# Minibinder replacements against a Hyphomicrobiales glucuronosyltransferase

The target is a glucuronosyltransferase from Hyphomicrobiales, possibly a single domain of it.

Target sequence: MILVSVGTQLPFDRLIRAIDDIAPKLDEEIVAQIGVTAYRPSNVTFHKTLAPIAYEDLVKQARVLVSHAGIGTILGAQKHKKPIVIFPRQAQFGEHRNDHQLATCRQLRHYKGVYVAETEAMLLETLQRGDLEPLTSSSAPDRRDGLIRFLRDFIDA

Starting binder sequence: GPNELIEQIRNSNSAERVRNLTAEIFRRMGVEVVSVEGRVLHVIIDGRDTYFIFFEVDGEVWYIPL

The two are predicted to dock like this:
Amino acid sequence: MILVSVGTQLPFDRLIRAIDDIAPKLDEEIVAQIGVTAYRPSNVTFHKTLAPIAYEDLVKQARVLVSHAGIGTILGAQKHKKPIVIFPRQAQFGEHRNDHQLATCRQLRHYKGVYVAETEAMLLETLQRGDLEPLTSSSAPDRRDGLIRFLRDFIDA
Amino acid sequence: GPNELIEQIRNSNSAERVRNLTAEIFRRMGVEVVSVEGRVLHVIIDGRDTYFIFFEVDGEVWYIPL
């Protein structure tokens, strides 16, 4: 199963349209959380919102996650050791005020388990792969105090 | 020195500022800083690409090493 999430705060019509357009070419169930996105896909199961437990259950079932370059989606993929395909929001489409998501994608595309798709064609090609690797970071998120301890240890080594 | 930058990190609630200060500490320690774009700091440690993602939750700065 492919799980698509756009977050809850901003619409992402371009991603949801792209997923809807490629769905007939995939032999796999697609579930999409569309949030406040106005476009309603016709070829995939979709939900406006999902309870946190229901969303987490879908993440656990997913073969691959598809989302924007949001930290919450990357953390969810890392927590559940899932491959993630990032379809970044772009300023040229009015999806974001700047291209910070594109810059994040350019940094992370070399990390195992992170895949970047900037177009519908790239999204289809990536989702058709049978060899997607999980995002398997061993490190949990930590607060600023943890960073300070790490940096002090690094300086003193 | 690097410890002065640590104190600035302690006093900052900005993920971008904490990222930039962390990058500066790495530079002063002789670590190659490849990029400081987006929410990500990319460095080379022991010949390995190392990434730090910085973000804010409820006015607190968090990070994830990858």
């Amino acid at each position: 199963m492919i799980l698509v999430s756009v977050g809850t705060q901003l619409p992402f019509d371009r991603l949801i349209r792209a997923i809807d357009d490629i769905a007939p070419k995939l032999d796999e169930e697609i579930v999409a959380q569309i949030g406040v996105t106005a476009y309603r896909p016709s070829n995939v199961t979709f939900h406006k919102t999902l309870a946190p437990i229901a969303y987490e259950d879908l993440v656990k079932q997913a073969r691959v996650l598809v989302s924007h370059a949001g930290i919450g989606t990357i953390l969810g993929a890392q927590k559940h050791k899932k491959p993630i395909v990032i379809f970044p929001r772009q300023a040229q489409f009015g999806e974001h005020r700047n291209d910070h998501q594109l810059a994040t994608c350019r940094q992370l595309r070399h990390y195992k388990g992170v895949y970047v798709a900037e177009t519908e064609a790239m999204l289809l090609e990536t989702l058709q792969r049978g060899d997607l690797e999980p995002l398997t970071s061993s490190s949990a998120p930590d607060r600023r105090d943890g960073l300070i301890r790490f940096l002090r240890d690094f300086i003193d080594a | 020195g690097p410890n002065e930058l640590i104190e600035q990190i302690r006093n900052s609630n900005s993920a971008e500022r904490v990222r930039n200060l962390t990058a500066e500490i790495f530079r002063r320690m002789g670590v190659e800083v490849v990029s400081v774009e987006g929410r990500v700091l990319h460095v080379i440690i022991d010949g390995r690409d190392t990434y730090f993602i910085f973000f804010e939750v409820d006015g607190e700065v968090w990070y994830i090493p990858l």

All structures and binding effects described here come from computed models of the complex, not from measurements.

## F26H/Y51F

The F26H/Y51F variant's affinity probably sinks below that of the running best, the starting design. In that design, binder Phe26 in helix 2 rests against target Phe150, Leu151 and Phe154, while Tyr51 in strand 2 meets target Gln107, Leu108 and Tyr111. The variant cannot be placed reliably on the target. A polar histidine seems ill suited to that greasy patch, though the lost tyrosine hydroxyl could also matter.

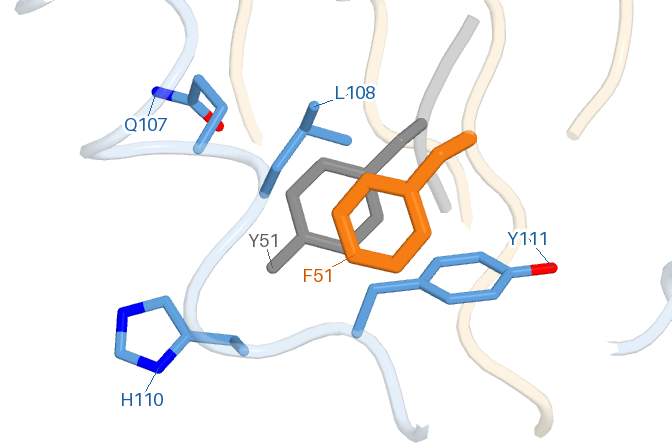
Y51F beside target Gln107, Leu108, His110 and Tyr111, with the old side chain gray, the new one orange and target residues blue. Dashes in these pictures mark polar contacts in a single prediction; the text counts only contacts that most of the models share.

## P2L

The P2L variant's affinity is estimated to be close to that of the running best. Binder Pro2, at the start of helix 1, touches target Ile155, and leucine does the same. Either nonpolar side chain apparently serves, and proline stays.

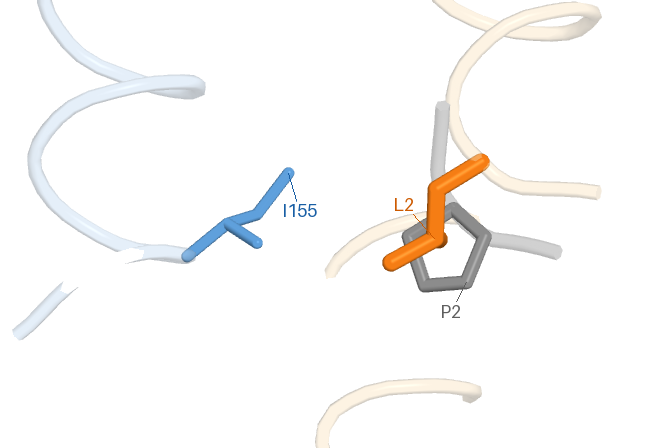
P2L next to target Ile155.

## Y63F/L66F

Following Y63F/L66F, the binder is predicted to bind more weakly. Binder Tyr63 in strand 3 makes a backbone-to-backbone hydrogen bond with target Asp142 and lies against that residue, Gly146 and Leu147. The terminal Leu66 contacts target Tyr111. The variant's position is uncertain, so I cannot separate the cost of removing a hydroxyl from that of enlarging the last residue.

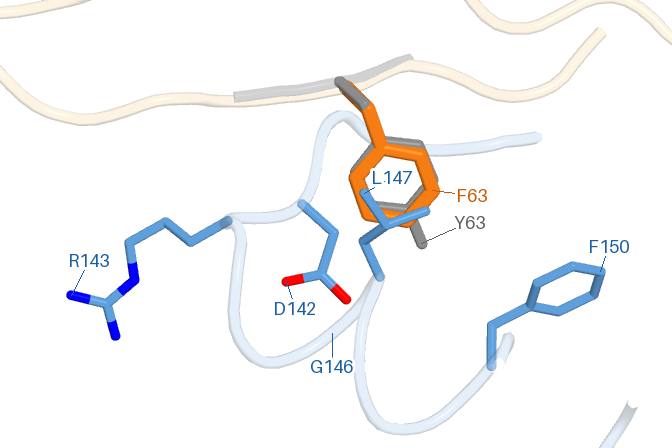
Y63F with target Asp142, Arg143, Gly146, Leu147 and Phe150.

## I9N

With I9N, the binder is expected to hold the target less firmly, and no dependable arrangement emerges. Binder Ile9 in helix 1 nestles against target Arg144 and Ile148. Asparagine puts an amide, which needs hydrogen-bond partners, where there was only hydrocarbon, and this probably spoils the nonpolar fit.

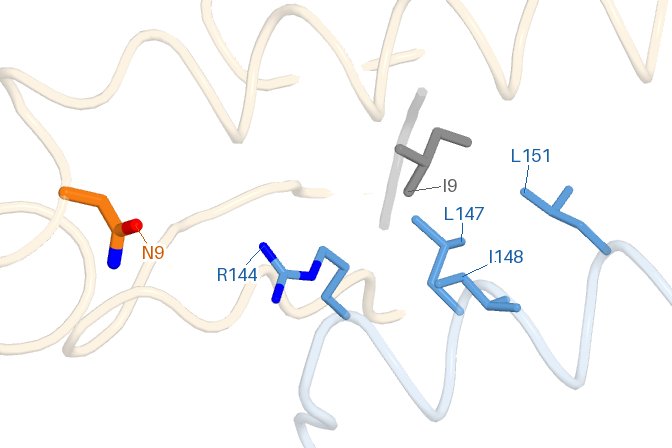
I9N, laid onto the earlier design's pose, near target Arg144, Leu147, Ile148 and Leu151.

## I25N/M29L/R39S

The I25N/M29L/R39S variant's affinity probably falls below that of the running best. In binder helix 2, Ile25 covers target Leu151 and Ile155, and Met29 covers Phe154 and Ile155. The binder's loop residue Arg39 only grazes target Thr104. With no trustworthy model of the variant, I suspect the polar asparagine in this hydrophobic cluster, but the other replacements may contribute.

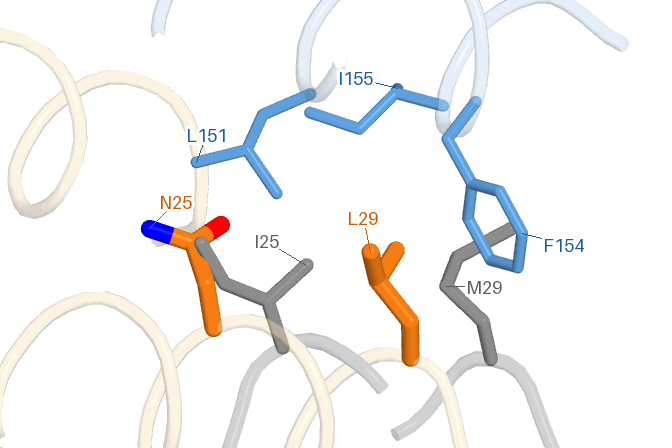
M29L and I25N facing target Leu151, Phe154 and Ile155.

## I9Q/R10I/N13I

The I9Q/R10I/N13I variant's affinity is estimated to be lower than that of the running best, and its placement is unresolved. All three original residues engage target Arg144: Ile9 by packing, Arg10 through a backbone hydrogen bond, and Asn13, in the following loop, through another hydrogen bond. Position 9 again turns polar, and an isoleucine side chain at 13 cannot hydrogen-bond. Those costs may outweigh any relief from removing the binder's Arg10 charge near target Arg152.

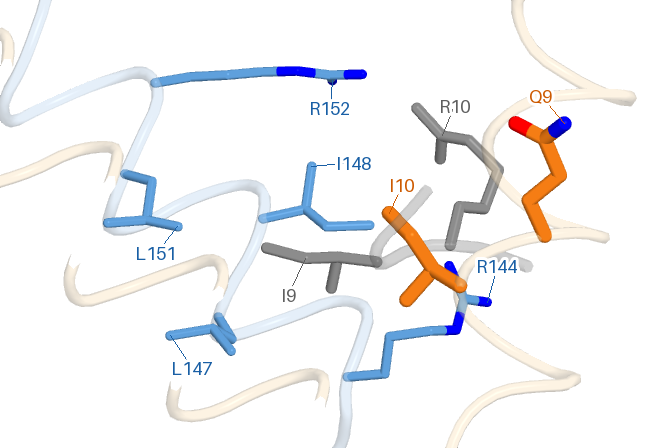
R10I and I9Q with target Arg144, Leu147, Ile148, Leu151 and Arg152.

## E37Y/W62D

Following E37Y/W62D, modelled binding is weaker. The binder's loop residue Glu37 only brushes target Ala103 and Gln107, whereas Trp62 in strand 3 spreads across target Pro141, Asp142 and Arg143. The variant has no convincing docked structure. Trading that broad ring for a small acid near Asp142 is a plausible cause, although it is not tested alone.

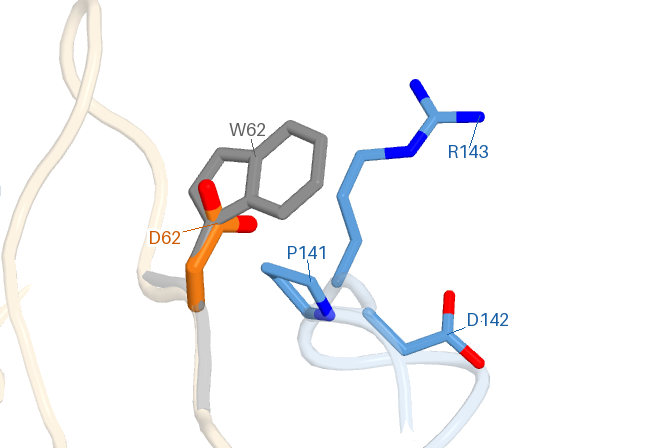
W62D, laid onto the earlier design's pose, beside target Pro141, Asp142 and Arg143.

## E37V/I45M/V61Y

With E37V/I45M/V61Y, the binder is predicted to grip the target less firmly. Besides changing the marginal Glu37, this alters binder Ile45 in strand 1, which touches target Phe154, and Val61 in strand 3, whose backbone pairs with that of target Arg144. Both are beta-branched residues that suit strands, so replacing them might disturb the sheet. The modelled complex is too uncertain to tell.

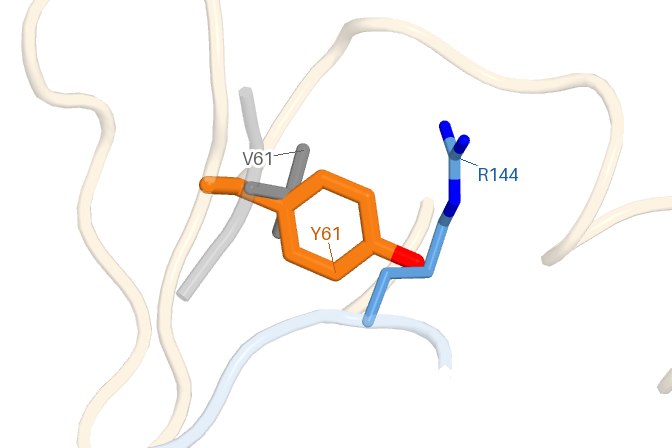
V61Y, laid onto the earlier design's pose, near target Arg144.

## G38D/V40I

The G38D/V40I variant's affinity probably stays level with the running best. In this binder loop, Gly38 skims target His100, Ala103 and Thr104, and aspartate skims only the first two. Isoleucine at 40 keeps valine's contacts with target Gln107 and Leu108 but gives up Thr104. The loop seems to accommodate the pair without benefit, and the starting design remains the running best.

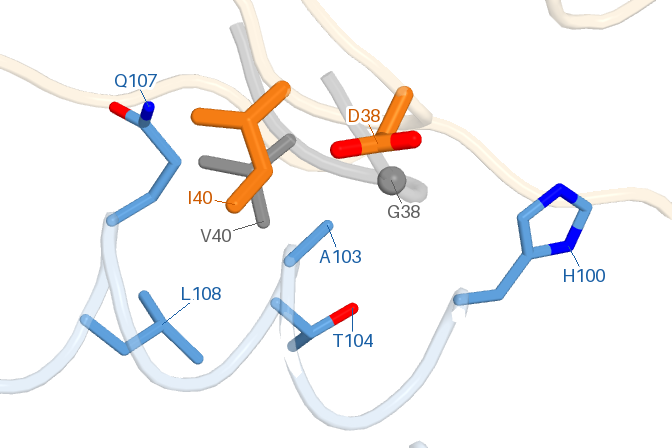
V40I and G38D along target His100, Ala103, Thr104, Gln107 and Leu108.

## P65K

The P65K variant's affinity is estimated to be higher than that of the running best. Binder Pro65 in strand 3 has a backbone hydrogen bond to target Ser137 and leans on Ser139. Lysine has backbone hydrogen bonds to both serines and reaches target Phe150. Elsewhere, binder Glu37 gains a salt bridge to target Arg106. Replacing proline frees a backbone NH and supplies a long aliphatic stem, either of which could explain the gain. P65K is carried forward.

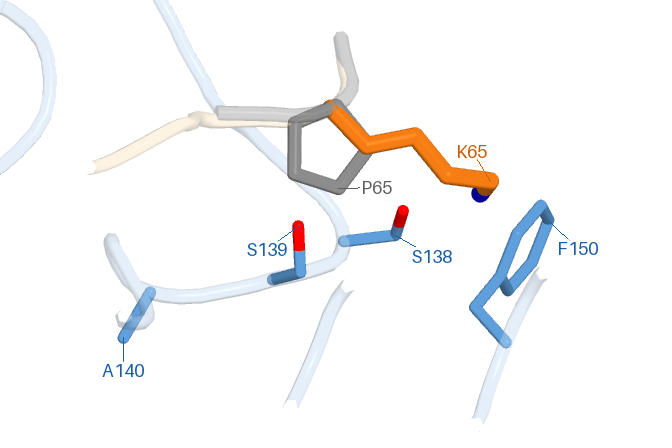
P65K with target Ser138, Ser139, Ala140 and Phe150.

## T22I

Following T22I, the binder is expected to bind more weakly. Binder Thr22 in helix 2 touches target Leu151. Isoleucine keeps that contact and adds Leu147, which binder Phe52 now also reaches. However, binder Pro2 loses target Ile155, and Ile6 loses both Leu151 and Ile155. The extra bulk may lever helix 1 away, costing more than the local packing returns.

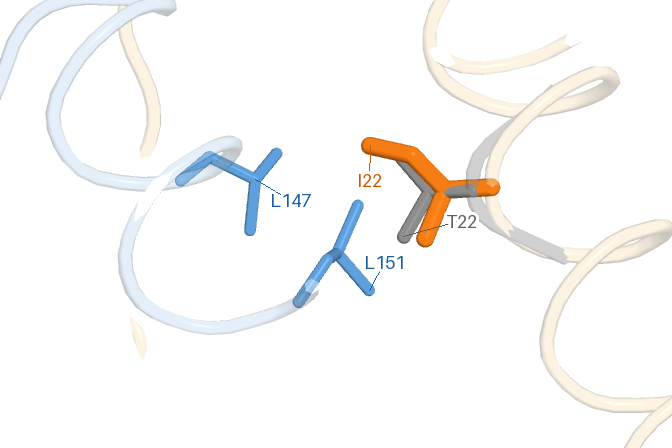
T22I against target Leu147 and Leu151.

## Y63E

With Y63E, the binder is predicted to hold the target far less firmly, and it no longer settles in a credible position. Glutamate removes the ring that covers target Gly146 and Leu147 and brings a negative charge close to Asp142. Both effects probably matter. The earlier variant with phenylalanine here also fared worse, though less severely and with L66F alongside, so tyrosine remains the best-supported choice.

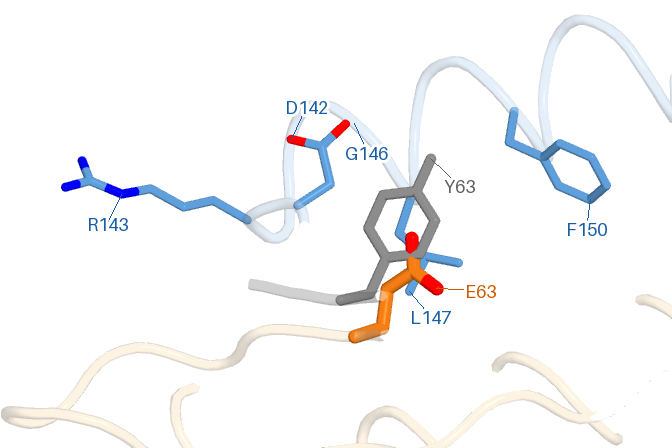
Y63E among target Asp142, Arg143, Gly146, Leu147 and Phe150.

## E37D/V40W/E60D

The E37D/V40W/E60D variant's affinity probably drops below that of the running best. Shortening binder Glu37 exchanges its salt bridge with target Arg106 for a hydrogen bond to His100, and shortening Glu60 in strand 3 moves its bridge from target Arg143 to Arg144. Tryptophan at 40 contacts target Thr104 and Leu108 instead of Gln107. Binder Tyr51 also loses target Leu108, and Ile64 loses Gln78. The large ring may displace its neighbours, but the shorter acids could share the blame.

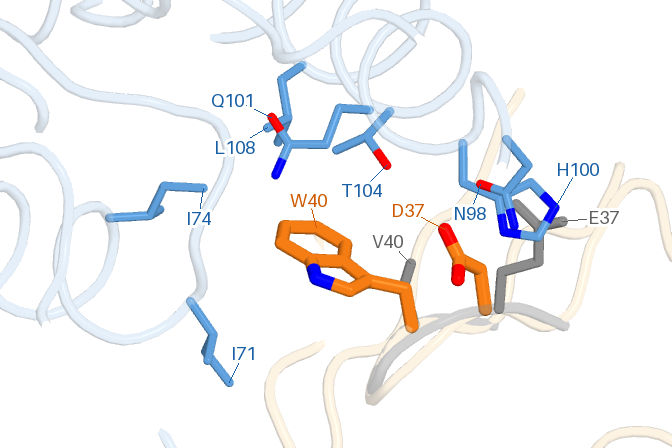
V40W and E37D, with the old binder laid onto the new pose, near target Ile71, Ile74, His100, Thr104 and Leu108.

## S14D/R17E/R28Q

The S14D/R17E/R28Q variant's affinity is estimated to exceed that of the running best. None of these binder positions, 14 in a loop and 17 and 28 in helix 2, contacts the target consistently before or after. Yet binder Glu7 gains a salt bridge to target Arg152, and Val40 a backbone hydrogen bond to target Gln107. Each replacement makes the binder more negative, which may suit a site bearing Arg106, Arg143, Arg144 and Arg152. All three are carried forward.

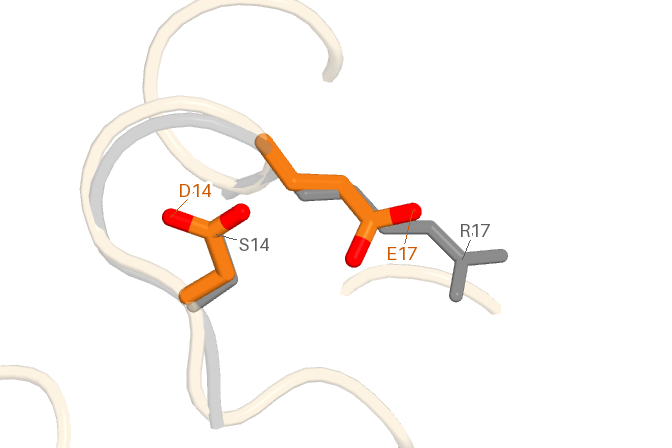
S14D and R17E, with no target residue close enough to be drawn.

## R19E/V36I

Following R19E/V36I, predicted binding is much stronger. Binder position 19 in helix 2 has no lasting target contact as arginine or glutamate, and loop position 36 only grazes target Gln107 as valine or isoleucine. Binder Glu37 even loses its packing against Gln107, so the contacts do not explain the gain. A further shift toward negative charge or a better-settled loop might. Both replacements join the running best.

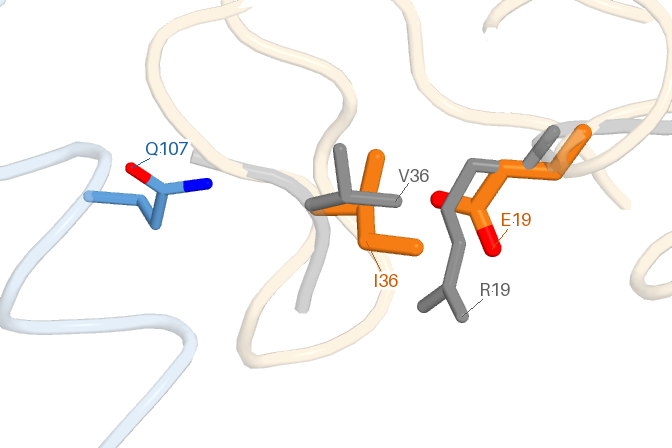
V36I and R19E, with target Gln107.

## E7N/F54Q

With E7N/F54Q, the binder is expected to hold the target much less firmly. Binder Glu7 in helix 1 forms a salt bridge with target Arg152, which neutral asparagine hardly reaches. Binder Phe54 in strand 2 presses against target Leu147, whereas glutamine makes only glancing contact. Binder Phe52 picks up Leu147, apparently without compensating. An ion pair and a hydrophobic contact are lost together, so their shares are unknown.

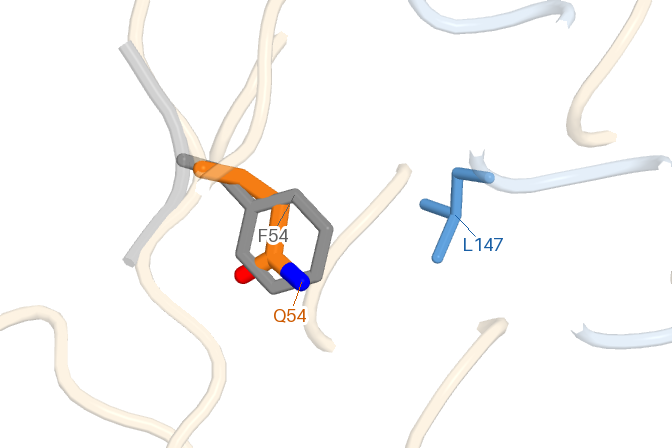
F54Q beside target Leu147.

## G38L

The G38L variant's affinity probably sinks far below that of the running best. Binder Gly38 by now makes a backbone hydrogen bond to target Thr104, which leucine exchanges for packing against His100 and Ala103. Binder Glu37 loses its salt bridge to target Arg106, and both Glu37 and Val40 lose backbone hydrogen bonds to target Gln107. Aspartate was tolerated here alongside V40I, before these bonds appeared, so glycine is not always required. More likely, a bulky hydrophobic side chain disrupts the closer fit the loop has since adopted.

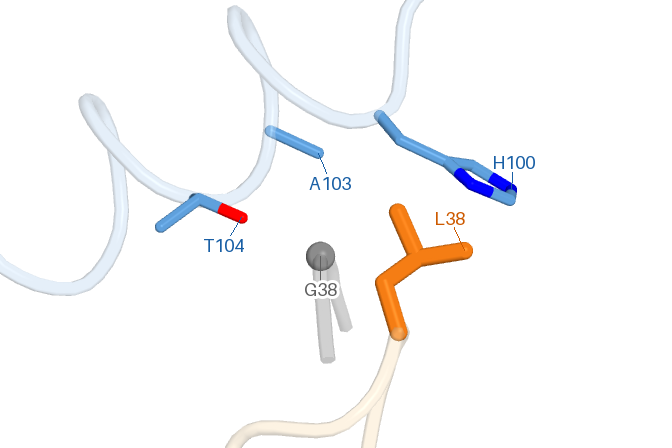
G38L facing target His100, Ala103 and Thr104.

## The final design

The best design overall carries S14D/R17E/R19E/R28Q/V36I/P65K. It is predicted to bind much more strongly than the starting design, with a confidently modelled interface.

Final binder sequence: GPNELIEQIRNSNDAEEVENLTAEIFRQMGVEVVSIEGRVLHVIIDGRDTYFIFFEVDGEVWYIKL

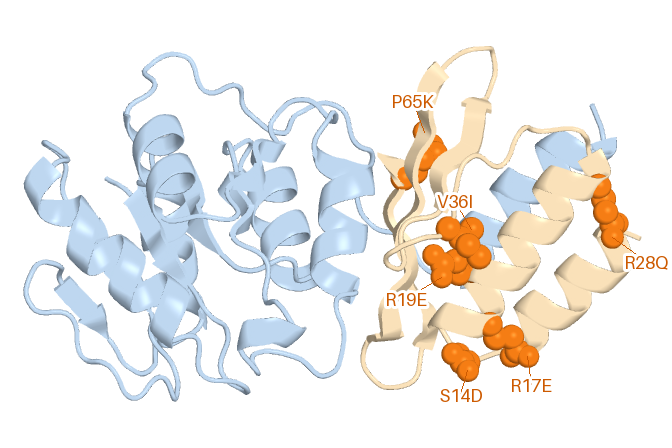
The whole final complex, with the target pale blue, the binder pale orange and side chains that differ from the start shown as orange spheres.

## What this target wants from a binder

The predictions favor nonpolar cover for target Leu147, Ile148, Phe150, Leu151, Phe154 and Ile155. Binder Ile6, Ile9, Ile25, Phe26, Met29, Val31, Ile45, Phe52 and Phe54 supply much of it, with the stem of Lys65 adding to it. Variants with polar residues at 9, 25, 26 or 54 all fare worse, though only position 9 is tested alone. Size matters too, since threonine is preferred to isoleucine at 22.

Along target Pro141 to Arg144, the models favor backbone pairing through binder Val61 and Tyr63, large aromatic side chains at 62 and 63, and hydrogen bonds from the end of helix 1 and its following loop to Arg144. An acid is best avoided at 63, and probably at 62. Nearby, binder Tyr51, Ile53, Phe55, Ile64 and Leu66 provide hydrophobic partners for target Ile71, Leu75, Leu108 and Tyr111.

At the polar edges, the predictions favor binder Glu7 opposite target Arg152, Glu37 opposite Arg106, and a compact loop whose backbone can reach target Thr104 and Gln107. That argues against leucine at 38 and probably tryptophan at 40. Away from the interface they appear to favor fewer arginines and more acids, although those replacements are only ever tested in combination.